Q: The target is purine-nucleoside phosphorylase from Dialister: MKVIVSACLLGVPCRYKGGANTDKGVISFVAGMDVIPVCPEVAAGMPIPRPPVEILRGRIVRKDGTDMDEIYRAGARKIMKEIEGEDIAFAILKARSPTCGVHEVYDGTFSGTRVPGEGVFAAMLKEAGIPVYDEEDLAAGRIPMDIESEERNADRRN

The starting minibinder is: MKKKRKELKKAYKEFKKEYKKKRKKLRKKGSEEAKEFEEEMDEMIKSVEIFFALEDYNLRENEELFKAAQQAFKEILEELEELIER

Where do they meet?

A: The binder's second helix lies against the target's Leu10 to Pro13, Gly19 and Thr22. The following loop runs along the target strand around Val35, and the third helix covers the target's Pro13, Val42, Ile48 and Pro49. All structures and binding effects here are computational predictions, not measurements.

Q: What does p.Tyr57Ile + p.Glu79Arg do to the starting design?

A: The modelled interaction gets stronger, and this variant becomes the reference. In the binder's loop, Tyr57 has no lasting contact, whereas isoleucine nestles against the target's Ile27 and Val35. Position 79, in the third helix, stays unengaged. The hydrophobic packing is a plausible cause, but neither mutation is tested alone.

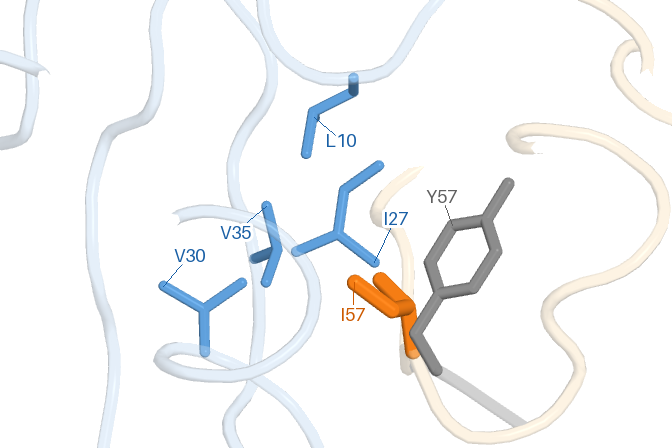
Position 57 in p.Tyr57Ile, with the old side chain gray, the new one orange, and the target's Leu10, Ile27, Val30 and Val35 blue. Only one of the repeated predictions is pictured each time, with dashes for its possible hydrogen bonds; the description keeps to bonds found in a majority of the models.

Q: And p.Leu65Phe, in the third helix?

A: The modelled interaction gets much weaker. The binder's Leu65 sits among the target's Ala7, Val12, Cys14, Pro37 and Val42. With phenylalanine, no reliable pose emerges, which suggests the ring is too bulky for this hollow.

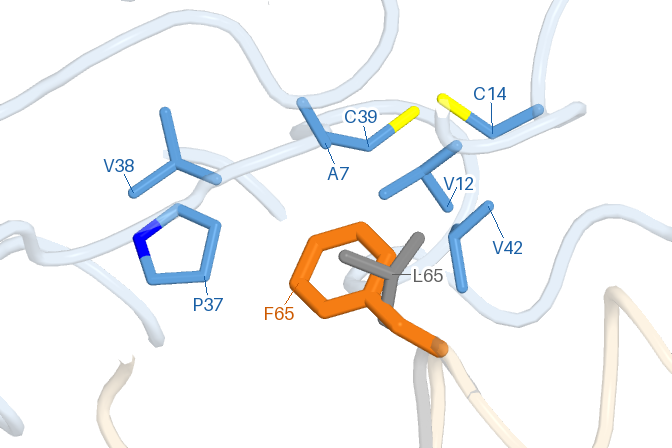
The mutation p.Leu65Phe with the target's Ala7, Val12, Cys14, Pro37 and Val42.

Q: What about p.Phe73Ala, further along?

A: Predicted binding is about the same, so the reference stays. The binder's Phe73 rests against the target's Pro13, which alanine does not reach. A few contacts elsewhere also lapse, yet the ring seems dispensable.

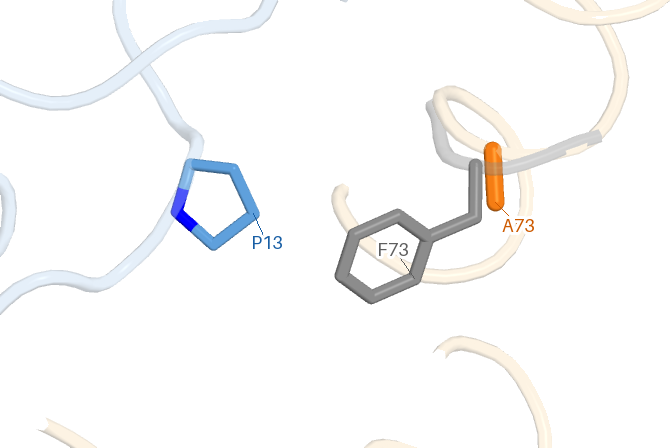
The mutation p.Phe73Ala with the target's Pro13.

Q: How does the charge reversal p.Glu75Lys fare?

A: It strengthens the modelled interaction and is carried forward. Both side chains lean on the target's Pro49 from the third helix, and no salt bridge appears, so the contacts do not explain the gain.

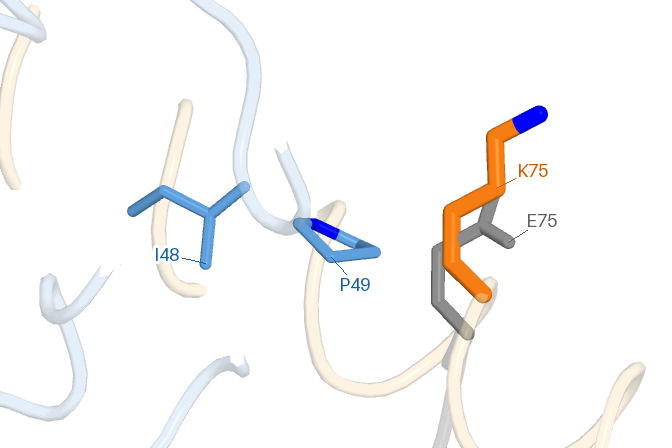
The mutation p.Glu75Lys with the target's Ile48 and Pro49.

Q: What happens with p.Ala68Leu, in the same helix?

A: The modelled interaction weakens sharply. The binder's Ala68 fits against the target's Val42 and Ile48, while leucine meets Val12, Pro37 and Val42 instead. The binder's Leu59 and Asn62 lose hold of the target's Pro37, suggesting that the extra bulk displaces the binder.

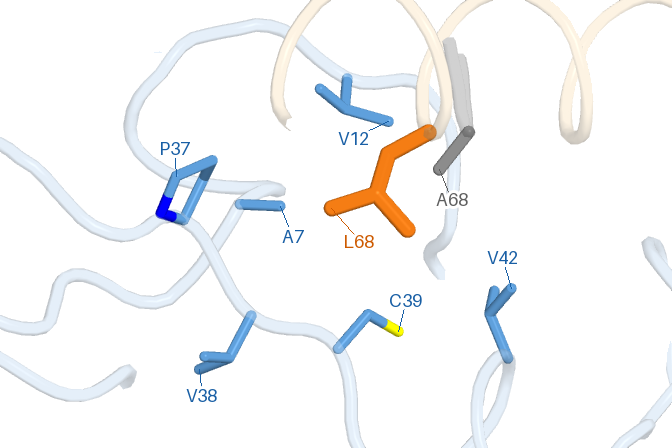
The mutation p.Ala68Leu, with the old binder laid onto the new pose, near the target's Val12, Pro37 and Val42.

Q: And p.Leu65Tyr?

A: This makes the modelled interaction far weaker. Tyrosine gives up leucine's contacts with the target's Val12 and Cys14, turning toward Val38 and hydrogen bonding to the Cys39 backbone. The binder's Asn62 loses its bond to the target's Pro37. As with phenylalanine, the ring probably fits poorly.

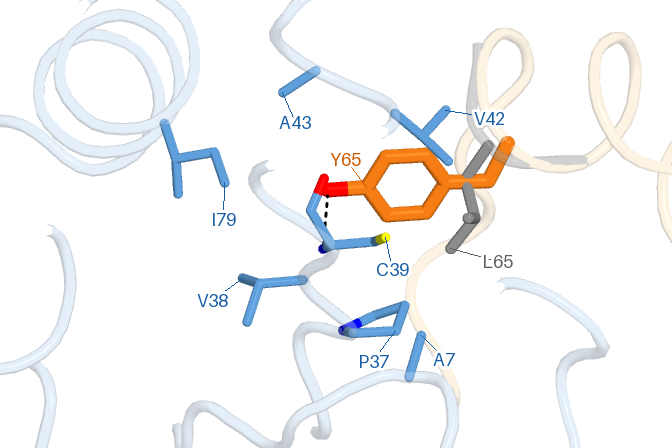
The mutation p.Leu65Tyr with the target's Val38, Cys39 and Val42.

Q: What does p.Phe66Asp do next door?

A: The modelled interaction gets weaker. The binder's Phe66 only grazes the target's Val12; aspartate has no lasting contact, and neighbouring Leu65 loses Val12 too. The ring may help position the helix, or a charge may be unwelcome beside this nonpolar patch.

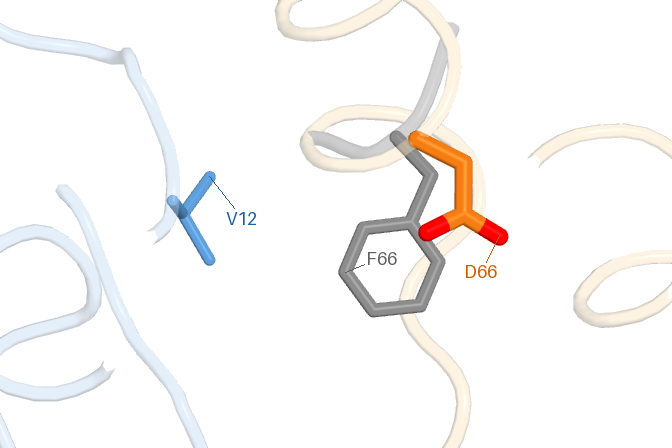
The mutation p.Phe66Asp with the target's Val12.

Q: What comes of p.Ala72Tyr, also in the third helix?

A: The modelled interaction gets much stronger, making this the new reference. The binder's Ala72 reaches only the target's Ile48, but tyrosine spans Pro13, Gly18, Ile48 and Pro49. A broad ring suits proline faces and exposed glycine backbone, and probably fills an open space, outweighing a few contacts lost elsewhere.

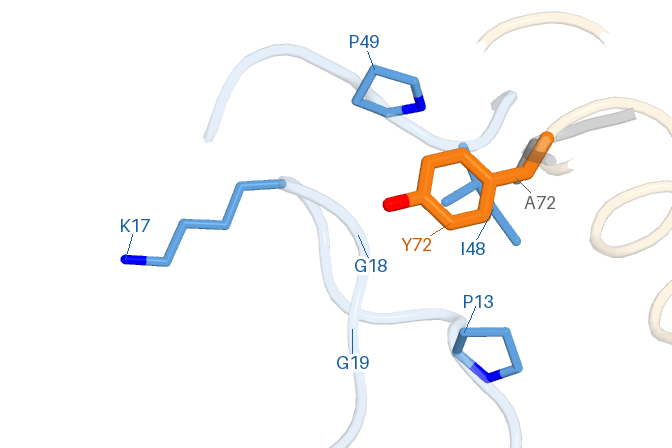
The mutation p.Ala72Tyr with the target's Pro13, Gly18, Ile48 and Pro49.

Q: And p.Ala53Gly, in the second helix?

A: The modelled interaction is essentially unchanged, and alanine stays. Neither residue holds a contact with the target, so removing the methyl group apparently costs little.

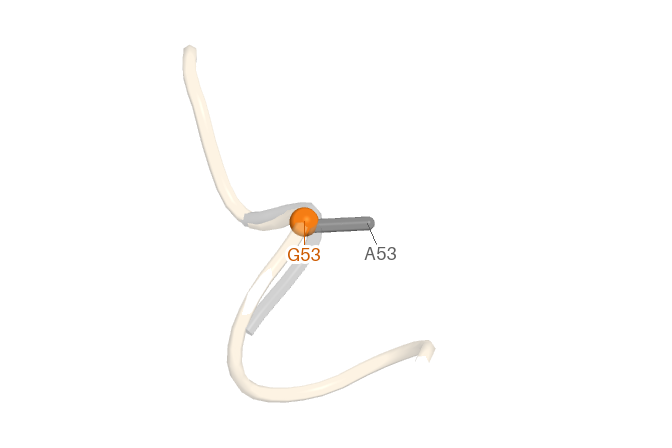
The mutation p.Ala53Gly, with no target residue close enough to draw.

Q: What about p.Glu64Trp + p.Tyr72Thr, both in the third helix?

A: Together they greatly weaken the modelled interaction. The binder's Trp64 trades a salt bridge to the target's Lys78 for packing around Val42 and Ile79 and a hydrogen bond to Glu82. The binder's Thr72 keeps only the target's Ile48, while Leu65 loses the target's Cys14 and Val42. Losing the tyrosine probably matters, but the effects cannot be separated.

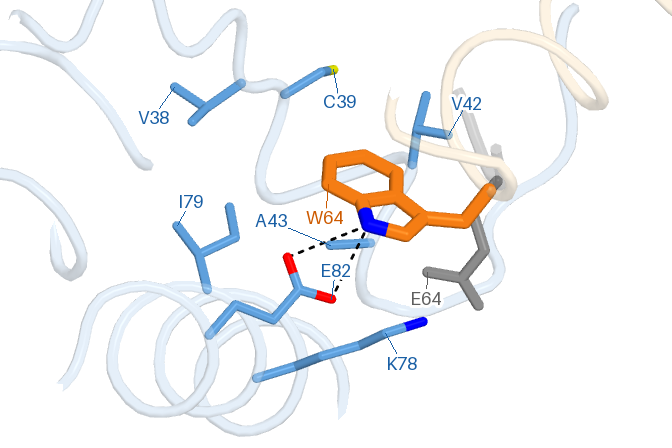
Position 64 in p.Glu64Trp, with the target's Val42, Lys78, Ile79 and Glu82.

Q: How does p.Leu8Phe, in the first helix, turn out?

A: The modelled interaction is stronger, and the mutation joins the reference. The binder's Leu8 has no lasting target contact, and phenylalanine just brushes the target's Pro13. Elsewhere, the binder's Ser47 and Ala68 gain contact with the target's Gly11 and Val42, respectively, while Phe73 leaves Pro13. The benefit may be indirect, through how the helices settle.

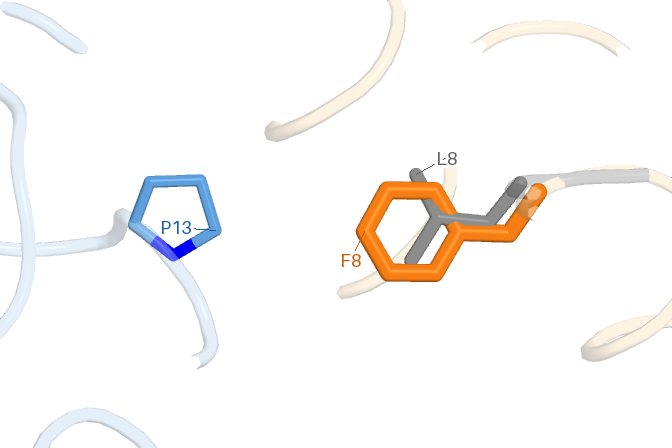
The mutation p.Leu8Phe with the target's Pro13.

Q: And p.Lys75Val?

A: The modelled interaction holds about level, so lysine stays. Both side chains now only skim the target's Ile48 and Pro49. The earlier gain here may therefore owe more to removing glutamate than to adding a positive charge.

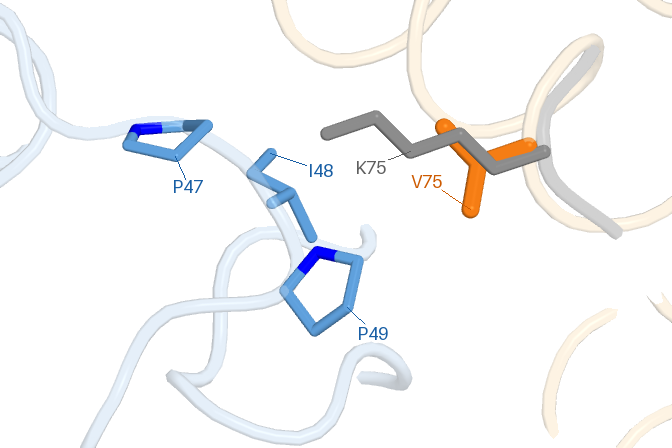
The mutation p.Lys75Val with the target's Pro47, Ile48 and Pro49.

Q: What does p.Phe51Leu do in the second helix?

A: It weakens the modelled interaction. Leucine meets the same target residues, Leu10, Gly11 and Val12, but the binder's Ser47 loses the target's Gly11 and Thr22, and Asp56 loses its backbone bond to the target's Gly32. The flat ring may seat this helix better.

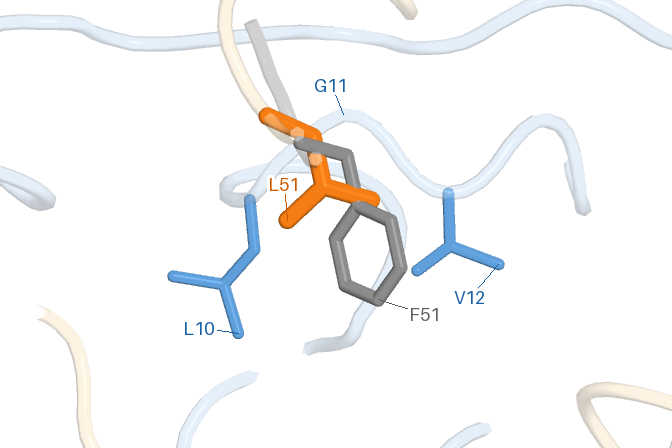
The mutation p.Phe51Leu with the target's Leu10, Gly11 and Val12.

Q: What about p.Val48Ala + p.Leu65Phe?

A: The modelled interaction comes out much weaker. In the second helix, the binder's Val48 touches the target's Pro13, whereas alanine merely grazes Gly11. The binder's Phe65 lies among the target's Ala7, Val12, Pro37 and Val42 but misses Cys14. Phenylalanine alone already does badly here, so the cost of shrinking position 48 is unknown.

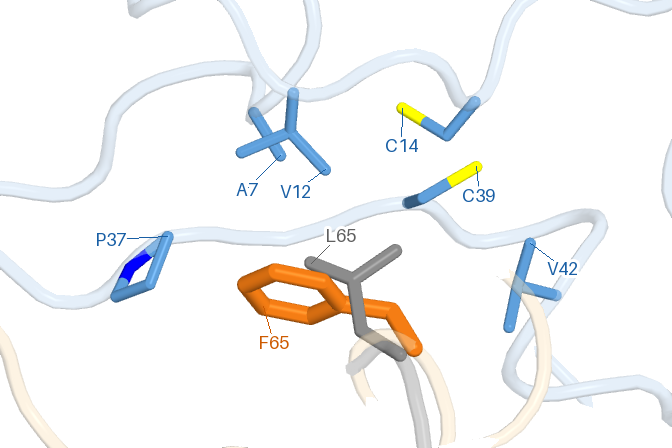
Position 65 in p.Leu65Phe, with the target's Ala7, Val12, Cys14, Pro37 and Val42.

Q: And p.Tyr72Arg?

A: The result is a far weaker modelled interaction. Arginine hydrogen bonds to the target's Gly18 backbone and still touches Ile48, but loses tyrosine's contacts with Pro13 and Pro49. Length and a polar bond apparently cannot replace the ring's broad face.

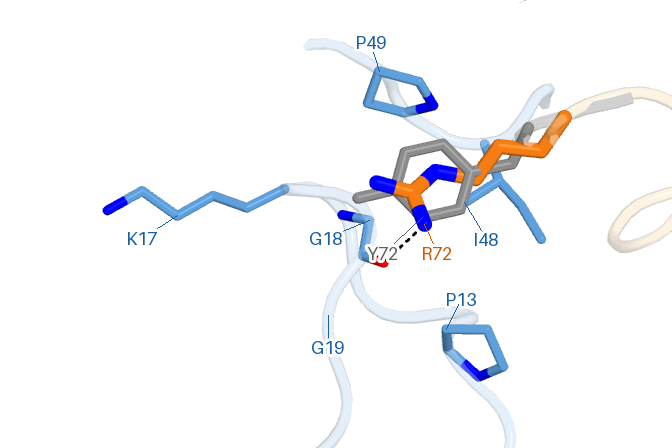
The mutation p.Tyr72Arg with the target's Pro13, Gly18, Ile48 and Pro49.

Q: How does p.Glu64Gln fare?

A: The modelled interaction hardly changes, and glutamate stays. Glutamine keeps the packing against the target's Val42 and Ala43, replaces the Lys78 salt bridge with a hydrogen bond, and adds one to the Val42 backbone. The charge itself seems unnecessary.

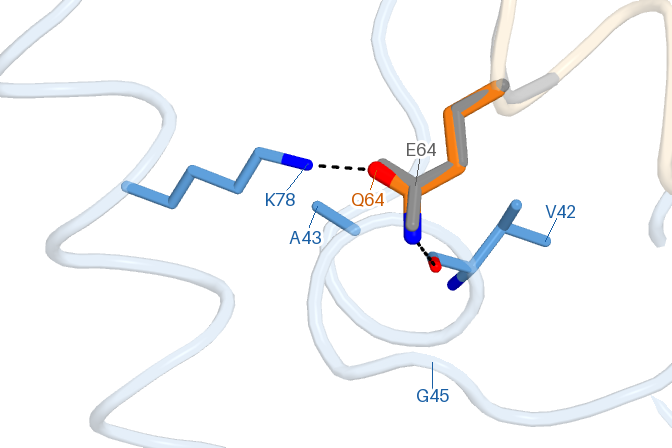
The mutation p.Glu64Gln with the target's Val42, Ala43 and Lys78.

Q: Which design is best overall?

A: The one carrying p.Leu8Phe + p.Tyr57Ile + p.Ala72Tyr + p.Glu75Lys + p.Glu79Arg. Its modelled interaction is much stronger than the starting design's, and its interface is predicted with confidence.

Its sequence is: MKKKRKEFKKAYKEFKKEYKKKRKKLRKKGSEEAKEFEEEMDEMIKSVEIFFALEDINLRENEELFKAAQQYFKKILERLEELIER

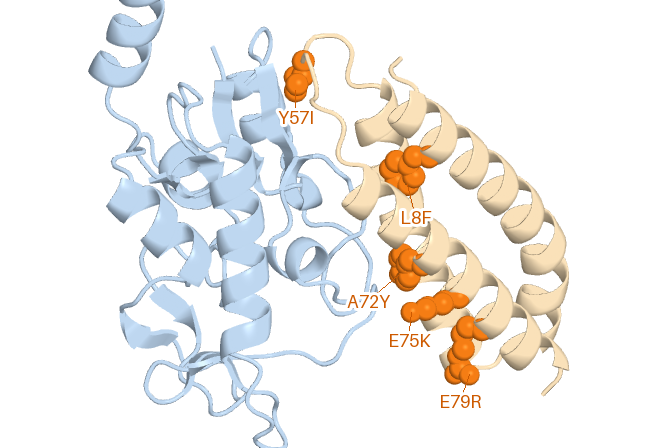
The final complex, with the target pale blue, the binder pale orange, and side chains that differ from the start as orange spheres.

Q: What does this target want from a binder?

A: The predictions favor a hydrophobic fit sized to each spot. The binder's Tyr72 spreads across the target's Pro13, Gly18, Ile48 and Pro49, and its Phe51 covers the target's Leu10 to Val12. Beside the target's Val42, the binder does best with leucine at 65 and a small alanine at 68. The binder's loop pairs its backbone with the target strand around Val35, with Ile57 probably adding useful packing.

At the margins, the predictions favor phenylalanine at binder positions 8 and 66, glutamate or glutamine at 64, and lysine or valine at 75, while 53 and 73 tolerate smaller residues. They argue against aromatic rings at 65, extra bulk at 68, aspartate at 66, and giving up the ring at 51 or 72, even in exchange for a new hydrogen bond.